# Antibody Fv design against a bacterial RNA-binding S4 domain-containing protein

The target, an RNA-binding S4 domain-containing protein: MSMPKTPHVVIISEEPIRLGQFFKLANLAQDGLDAKRVIQQGDVLVNGVLEIRRGRKLGHGDQVKLQDALYLIQLVTNGEIEKG

The starting Fv, numbered sequentially along each chain: VH: EVQLQESGPSLVKPSQTLSLTCSVTGDSITSGAWSWIRKFPGNKLEYMGYIASSGDTGYHPSLKSRISITRDTSKNQYYLQLNSVTTEDTATYYCARLLMDYWGQGTSVTVSS VL: DIVLTQSPATLSVTPGDSVSLSCRASQSIEGELHWYQQKSHESPRLLIKYSDELQSGIPSRFSGSGSGTDFTLSINSVETEDFGMYFCQQVYEMPYTFGGGTKLEIK

Predicted complex (target, then binder):
């Protein structure tokens, strides 16, 4: 049956960030060409929907799926996680 | 070199299900996303939908009630099913890698009694 | 759905002419637009991706520009092999719609 996945939390200090910047922050690509290829070839979903734009804006609460790995974006300002 | 090839019937009767296969060589369908597109008489192209590397699908809203895109990763094939066809579904059907840098040759499908 | 309007519908030129084909989106699609060529009885061929990135293997006489809602495909010095249909496609959001096409034909 389905198994819920615990997302990897990725902390950002201001929103929005672009999906390409997210890959750098989450250390998901060793160089920018890898991030560009992965995104543009269709390996990435944002909130369950295919995303092929490196410039897609992400904010608090957005979920990024890369293959089987799930990432949750959390904004933290002045040491506090954004509420709701 | 990536190659895609469509296969399936060239004639389907109204109210039946159109079923097409895209066979992919030179790349794995578990990487990237894979699409179906059709071209109507009169040169109108319509993006029908995709199946992503994760297996998640996305469909054109006008087709959502009757389209299904599935795959068999062991055969490196993905499929189109279009239910309840009418003569308005007569078109050339293409499979393509999402980046649209590789397309199949296209297969002509006529929906007629 | 995002509507792409291509103009002109038909463009008649002599080989050697330089031409521009227009694609206009009904809303901003940033730079998320591809250009294709389709000759009779062939599959579409990707020319330009993401508004201005020339696809590998495409002659440098092809170029693309634009962002937001207005996009242009330019062909410097049209060659006889360039005649055919040209389509734009937005890849900003599903459904990834196509324009209605511009026919490039010999004058």
């Amino acid at each position: 049956m389905s198994m819920p996945k615990t997302p990897h939390v990725v902390i950002i200090s201001e929103e929005p960030i672009r999906l390409g910047q997210f890959f750098k922050l989450a250390n998901l690509a060793q160089d920018g060409l890898d991030a560009k290829r992965v995104i543009q070839q269709g390996d990435v979903l944002v909130n369950g929907v295919l995303e092929i734009r490196r410039g897609r804006k992400l904010g608090h609460g957005d979920q990024v799926k890369l293959q089987d790995a799930l990432y949750l974006i959390q904004l933290v300002t002045n040491g506090e996680i954004e509420k709701g | 070199e990536v190659q895609l090839q469509e296969s399936g019937p060239s004639l389907v009767k109204p109210s039946q299900t159109l079923s097409l296969t895209c066979s992919v060589t030179g790349d794995s369908i578990t990487s990237g996303a894979w699409s179906w597109i059709r071209k109507f008489p009169g040169n109108k192209l319509e993006y029908m939908g995709y199946i992503a590397s994760s297996g998640d699908t996305g469909y054109h809203p006008s087709l959502k009630s009757r389209i299904s895109i599935t795959r068999d990763t062991s055969k490196n094939q993905y499929y189109l099913q279009l239910n309840s066809v009418t003569t308005e579904d007569t078109a050339t059907y293409y499979c393509a890698r999402l980046l649209m840098d590789y397309w199949g040759q296209g297969t002509s499908v006529t929906v007629s009694s | 759905d995002i509507v792409l309007t291509q103009s002109p519908a038909t463009l008649s030129v002599t080989p050697g002419d330089s031409v521009s084909l227009s694609c206009r989106a009904s809303q901003s699609i940033e730079g998320e637009l591809h250009w294709y060529q389709q000759k009779s009885h062939e599959s579409p061929r990707l020319l330009i991706k993401y508004s201005d990135e020339l696809q590998s293997g495409i002659p440098s006489r092809f170029s693309g520009s634009g962002s937001g809602t207005d996009f242009t495909l330019s062909i410097n010095s049209v060659e006889t092999e360039d005649f055919g249909m040209y389509f734009c496609q937005q890849v900003y959001e599903m459904p990834y719609t196509f324009g209605g096409g511009t026919k490039l034909e010999i004058k």

All structures and binding changes were predicted by computation, and none was confirmed by measurement.

## Heavy Tyr50→Phe/Leu99→Gln

Heavy Tyr50 packed on target Leu50 and hydrogen-bonded to its backbone, while heavy Leu99 lay against target Gln40 and Gln41. Predicted affinity fell sharply relative to the starting design, which remained the current lead. No reliable pose emerged, but phenylalanine lacks the hydroxyl that probably made the hydrogen bond.

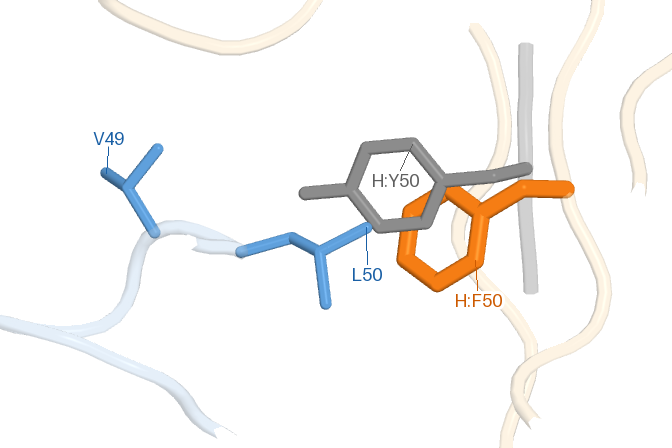
Heavy Tyr50→Phe near target Val49 and Leu50, with the old side chain gray, the new one orange and target residues blue. Throughout, dashed lines are the polar contacts of just the one model drawn; the text follows the consensus of the predictions, so the two can differ.

## Heavy Gly32→Ile and light Tyr92→Glu

Heavy Gly32 made a backbone hydrogen bond to target Asp43. Light Tyr92 made one to target Arg53 and also packed against it. The variant was predicted to bind far less tightly and was dropped. Its placement was uncertain; isoleucine may have crowded a close backbone approach, or glutamate may have replaced the ring poorly.

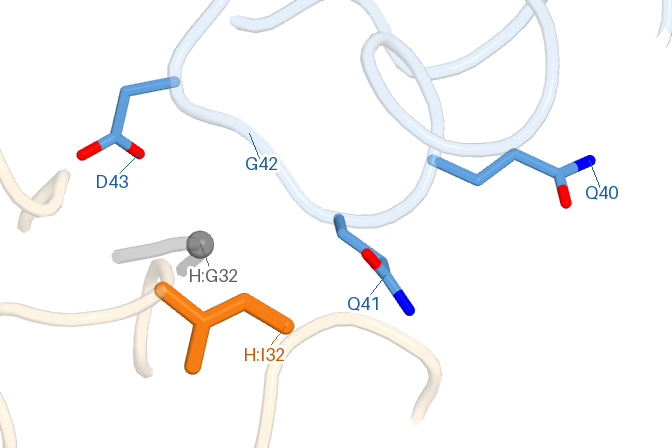
Heavy Gly32→Ile near target Gln41, Gly42 and Asp43.

## Heavy Ser31→Thr/Ser53→Ile

Heavy Ser31 grazed target Gln41 and Asp43, and heavy Ser53 hydrogen-bonded to Asp43. Predicted binding moved downward, so the lead stood. Thr31 brushed only Gln41, while Ile53 packed on target Gly42 and Asp43. The heavy chain also lost the Gly32 and Ala33 backbone hydrogen bonds and the Asp56 salt bridge, suggesting that added bulk displaced neighboring polar contacts.

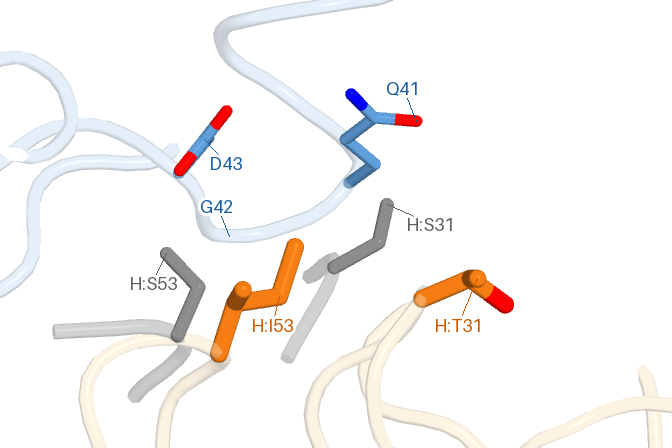
Heavy Ser31→Thr/Ser53→Ile near target Gln41, Gly42 and Asp43.

## Heavy Leu99→Phe and light Val91→Ile/Tyr96→Leu

Heavy Leu99 rested on target Gln40 and Gln41, light Val91 packed on target Ile52, and light Tyr96 skimmed target Leu50 and Ile52. The predicted outcome was a large loss, and the lead was kept. No dependable pose explained it, though all three replacements were hydrophobic, so shape may have mattered.

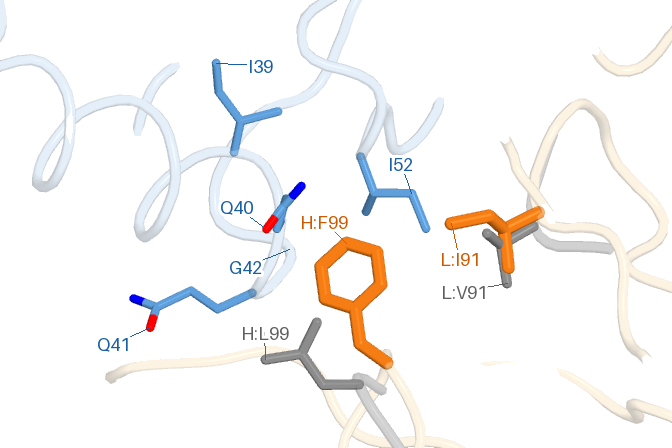
Heavy Leu99→Phe and light Val91→Ile, overlaid on the earlier pose, near target Gln40, Gln41 and Ile52.

## Heavy Ser54→Asn and light Glu32→Trp

Heavy Ser54, in CDR-H2, lay at the fringe of target Leu45, Lys65 and Gln67, and light Glu32 packed on target Arg53. The variant lost much of its predicted affinity and was discarded. Tryptophan can stack on arginine, but no convincing pose appeared; either larger side chain may have lacked room.

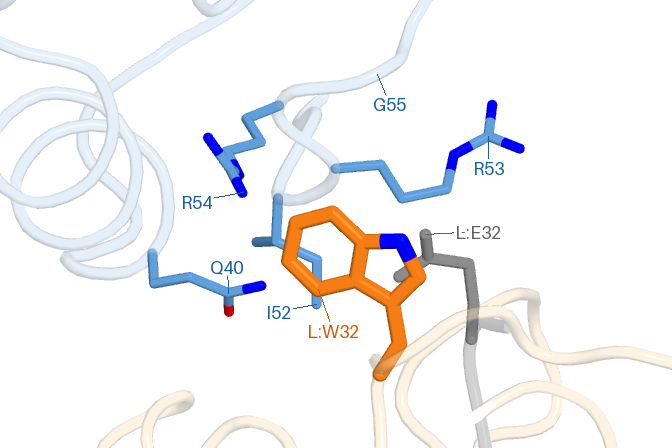
Light Glu32→Trp near target Ile52, Arg53 and Arg54.

## Heavy Ser54→Ile and light Tyr92→Arg/Tyr96→His

Heavy Ser54 and light Tyr96 made only glancing contacts, whereas light Tyr92 held target Arg53. The computed verdict was strongly unfavorable, leaving the lead unchanged. The pose was unresolved. Arg92 might have repelled Arg53, but both charges had now appeared there in weaker variants, making the missing ring a plausible common factor.

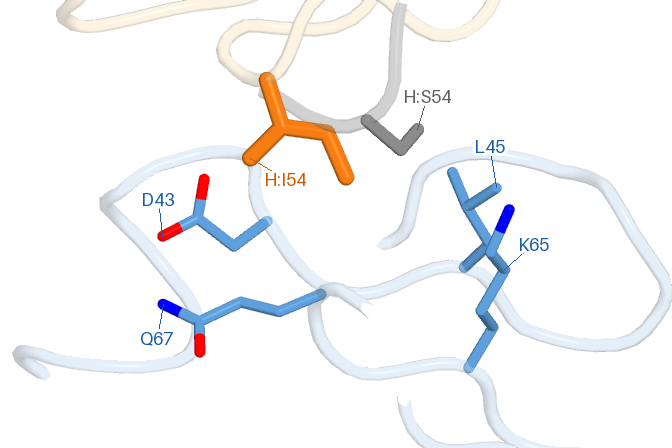
Heavy Ser54→Ile near target Leu45, Lys65 and Gln67.

## Heavy Ser54→Pro and light Tyr96→Lys

Heavy Ser54 bordered target Leu45, Lys65 and Gln67, and light Tyr96 bordered target Leu50 and Ile52. Predicted affinity dropped steeply, and neither mutation was kept. No trustworthy pose was found. Proline could have distorted CDR-H2, and lysine would have brought charge to a hydrophobic patch.

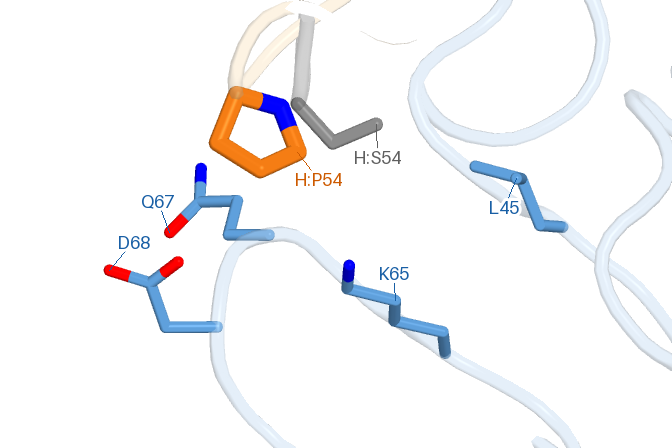
Heavy Ser54→Pro, overlaid on the earlier pose, near target Leu45, Lys65 and Gln67.

## Heavy Tyr50→Trp/Ser54→Glu/Leu99→Gln

Heavy Tyr50 gripped target Leu50, heavy Ser54 sat loosely near target Lys65, and heavy Leu99 met target Gln40 and Gln41. The modelled binder held the target far less tightly and was set aside. Its pose was uncertain. Tryptophan, like phenylalanine, lacks tyrosine's hydroxyl, but both variants also carried Gln99, so the cause remained open.

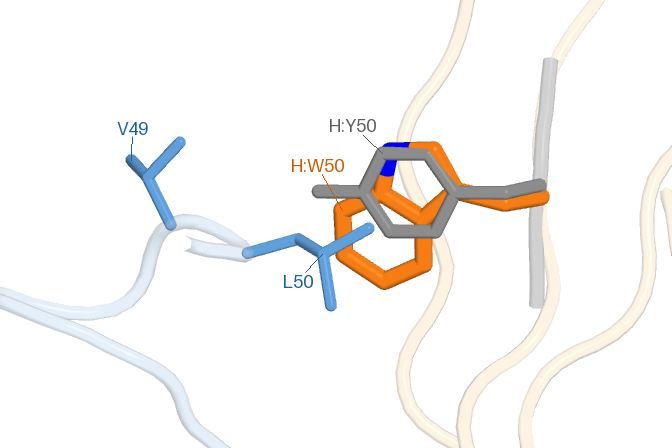
Heavy Tyr50→Trp, overlaid on the earlier pose, near target Val49 and Leu50.

## Heavy Ala33→Leu and light Tyr50→Gln

Heavy Ala33 shared a backbone hydrogen bond with target Gln41 and packed on target Leu50; light Tyr50 lay against target Gln40. Predicted binding turned sharply downward, and the lead held. With no reliable pose, crowding by leucine and loss of the aromatic surface were both possible causes.

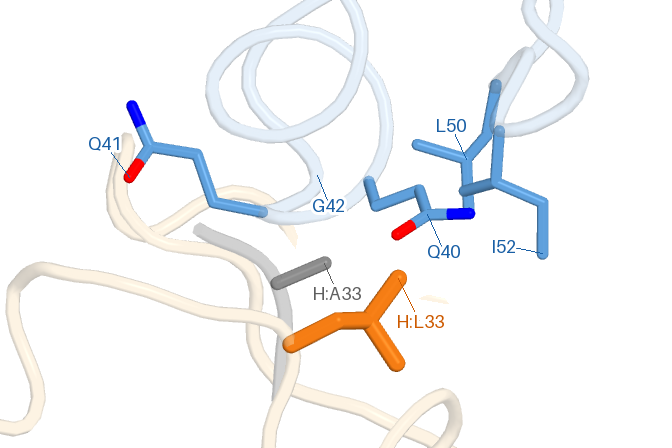
Heavy Ala33→Leu near target Gln41, Gly42 and Leu50.

## Heavy Ala52→Gln and light Glu30→Gln/Val91→Met

Heavy Ala52 lightly touched target Gly42, Leu45 and Leu50. Light Glu30 had no stable contact, and light Val91 packed on target Ile52. Against the current lead, the predicted result was a loss, and the variant was dropped. It could not be placed with confidence; the longer Gln52 or Met91 may have overfilled its site.

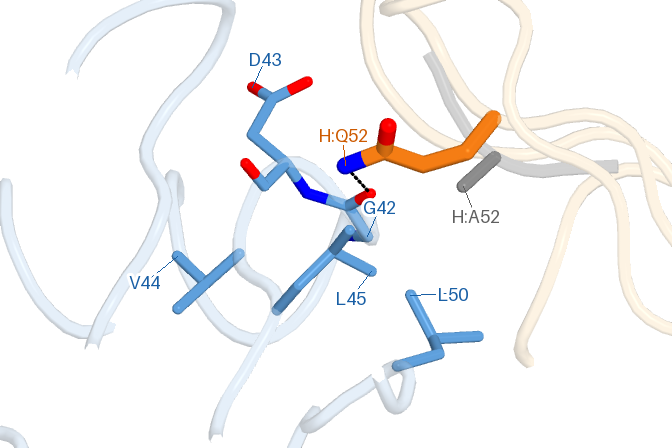
Heavy Ala52→Gln near target Gly42, Leu45 and Leu50.

## Heavy Leu98→Val and light Tyr96→Trp

Heavy Leu98, in CDR-H3, packed on target Leu50 and Ile52, which light Tyr96, in CDR-L3, only skimmed. The variant gained predicted affinity and became the current lead.

Trp96 now packed on Ile52, and Val98 on target Gln41. Heavy Ala33 gained contact with target Gly42 and light Met94 with Leu50, while heavy Leu99 stopped packing on target Gln40 and Gln41. Shrinking one side chain may have made room for a broad ring to cover the hydrophobic patch, though neither mutation was tested alone.

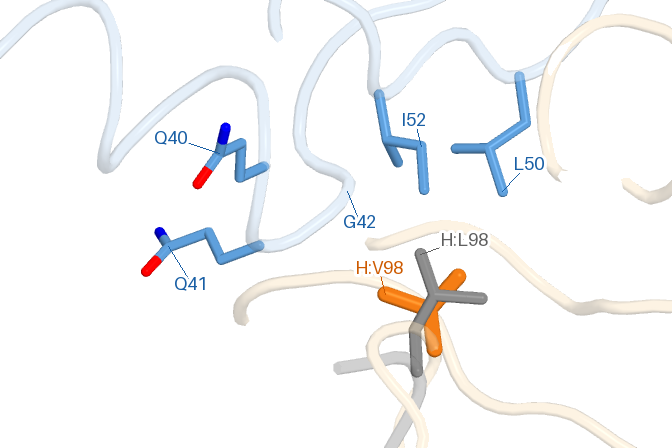
Heavy Leu98→Val near target Gln41, Leu50 and Ile52.

## Heavy Asp56→Glu/Leu99→Pro

Heavy Asp56 packed on target Leu45 and formed a salt bridge with target Lys65, while heavy Leu99 now only grazed target Gln40. The computed verdict was favorable, and both mutations entered the lead.

Glu56 kept both interactions, and Pro99 brushed Gln40 and target Ile52. Heavy Ser53 lost its hydrogen bond to target Asp43, and heavy Val98 its packing on target Gln41. The contacts did not explain the gain; glutamate's reach or a stiffer CDR-H3 may have helped.

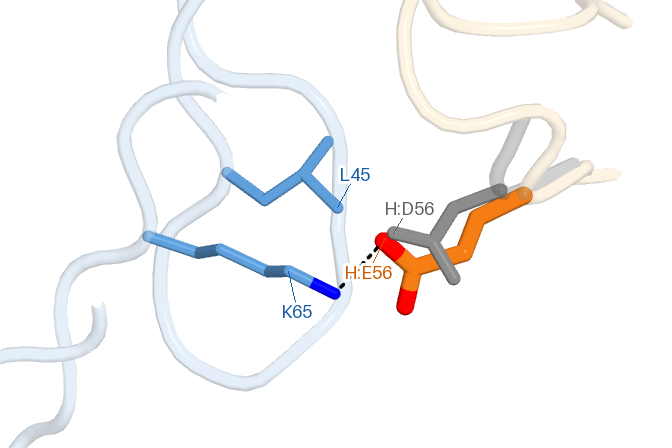
Heavy Asp56→Glu near target Leu45 and Lys65.

## Heavy Ser54→Asn and light Gln55→Asn

Heavy Ser54 just reached target Leu45 and Gln67, and light Gln55 had no lasting contact. Predicted affinity fell far below that of the current lead, which was retained. No credible pose emerged, but every variant that enlarged heavy position 54 had fared poorly, hinting at limited room.

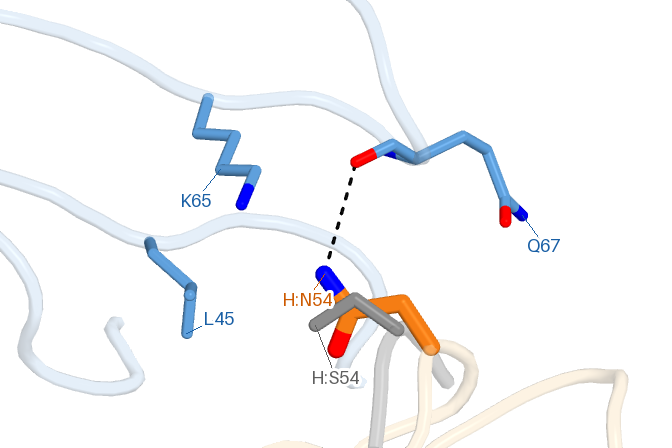
Heavy Ser54→Asn near target Leu45, Lys65 and Gln67.

## Heavy Ser54→Gly and light Glu32→Asn/Glu93→Gln

Heavy Ser54 still grazed target Leu45 and Gln67, light Glu32 packed on target Arg53, and light Glu93 had no regular partner. The variant was predicted to bind more tightly and became the lead.

Asn32 kept the packing on Arg53, so a negative charge was evidently dispensable there. Gly54 and Gln93 made no persistent contacts. Glycine may have relaxed CDR-H2, but the contacts did not show which mutation helped.

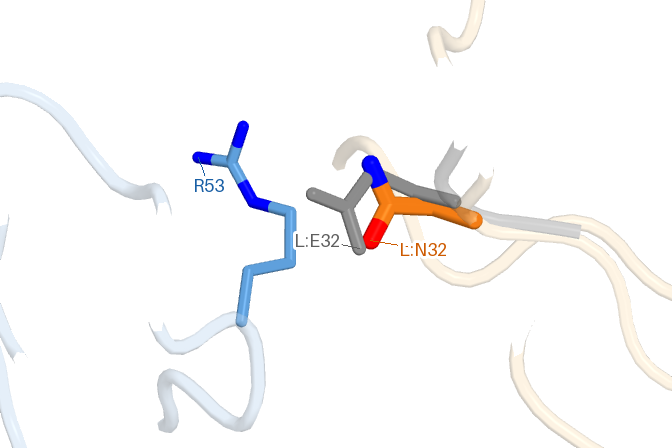
Light Glu32→Asn near target Arg53.

## Heavy Tyr50→Leu/Ser53→Ala

Heavy Tyr50 still packed on target Leu50 and hydrogen-bonded to its backbone, while heavy Ser53 brushed target Asp43. Predicted binding went steeply downward, and the lead stood. The Fv adopted a different pose, with heavy Leu50 on target Ile52, and heavy Ala53 against target Gln40, linked backbone to backbone. Losing the tyrosine may have released an anchor that set the orientation.

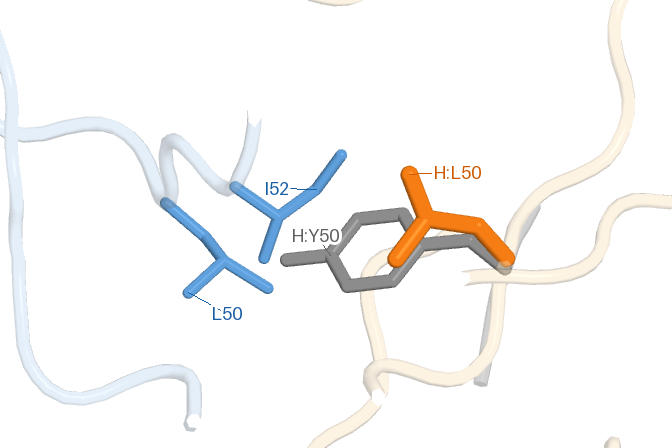
Heavy Tyr50→Leu, with the old binder overlaid on the new pose, near target Leu50 and Ile52.

## Heavy Ala33→Pro and light Tyr50→Asp

Heavy Ala33 packed on target Gly42 and Leu50. Light Tyr50 lay against target Gln40 and by now hydrogen-bonded to the backbone of target Ile52. The predicted outcome was a large loss, and neither mutation was kept.

Pro33 preserved the packing, but neighboring Gly32 lost its backbone hydrogen bond to target Asp43. Light Asp50 formed a salt bridge with target Lys36, light Glu30 formed one with target Arg18, and light Asp50 and Lys49 hydrogen-bonded to Gln40. These polar gains apparently could not replace the ring and the lost bonds.

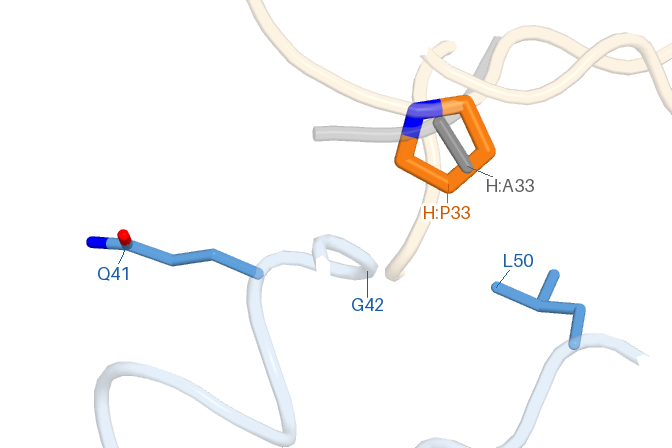
Heavy Ala33→Pro near target Gln41, Gly42 and Leu50.

## The resulting design

The best design carried heavy Ser54→Gly/Asp56→Glu/Leu98→Val/Leu99→Pro and light Glu32→Asn/Glu93→Gln/Tyr96→Trp. It was predicted to bind far better than the starting Fv, with a confidently modelled interface.

Its sequence: VH: EVQLQESGPSLVKPSQTLSLTCSVTGDSITSGAWSWIRKFPGNKLEYMGYIASGGETGYHPSLKSRISITRDTSKNQYYLQLNSVTTEDTATYYCARVPMDYWGQGTSVTVSS VL: DIVLTQSPATLSVTPGDSVSLSCRASQSIEGNLHWYQQKSHESPRLLIKYSDELQSGIPSRFSGSGSGTDFTLSINSVETEDFGMYFCQQVYQMPWTFGGGTKLEIK

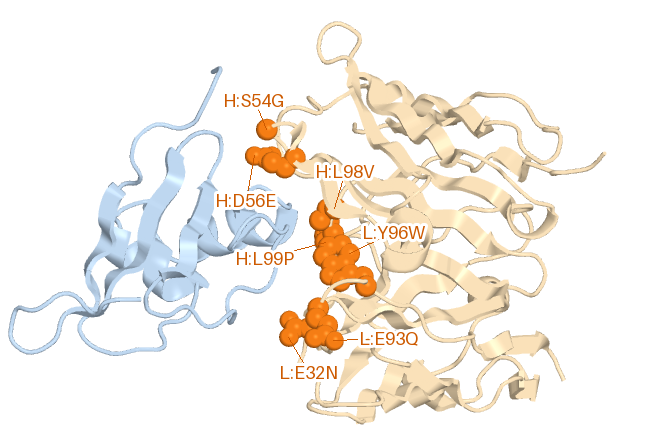
The whole final complex, with the target pale blue, the binder pale orange and side chains that differ from the start as orange spheres.

## What this target wants

The predictions favored close hydrophobic cover of the loop bearing target Leu50 and Ile52, supplied by compact heavy Ala33, heavy Val98 and light Val91, together with light Met94 and the broad light Trp96. They also favored three tyrosines that combined packing with hydrogen bonding: heavy Tyr50 at target Leu50, light Tyr50 at target Gln40 and Ile52, and light Tyr92 at target Arg53, where light Asn32 also packed.

Around this core, the favored design kept acidic heavy Glu56 and light Glu53 opposite target Lys65 and Lys36, and heavy Gly32 bonded through its backbone to target Asp43.

Because mutations always came in groups, the warnings are inferences. The predictions disfavored replacing those tyrosines, enlarging heavy positions 32, 33 and 52 to 54 or light position 91, and putting a smaller or charged residue at light position 96.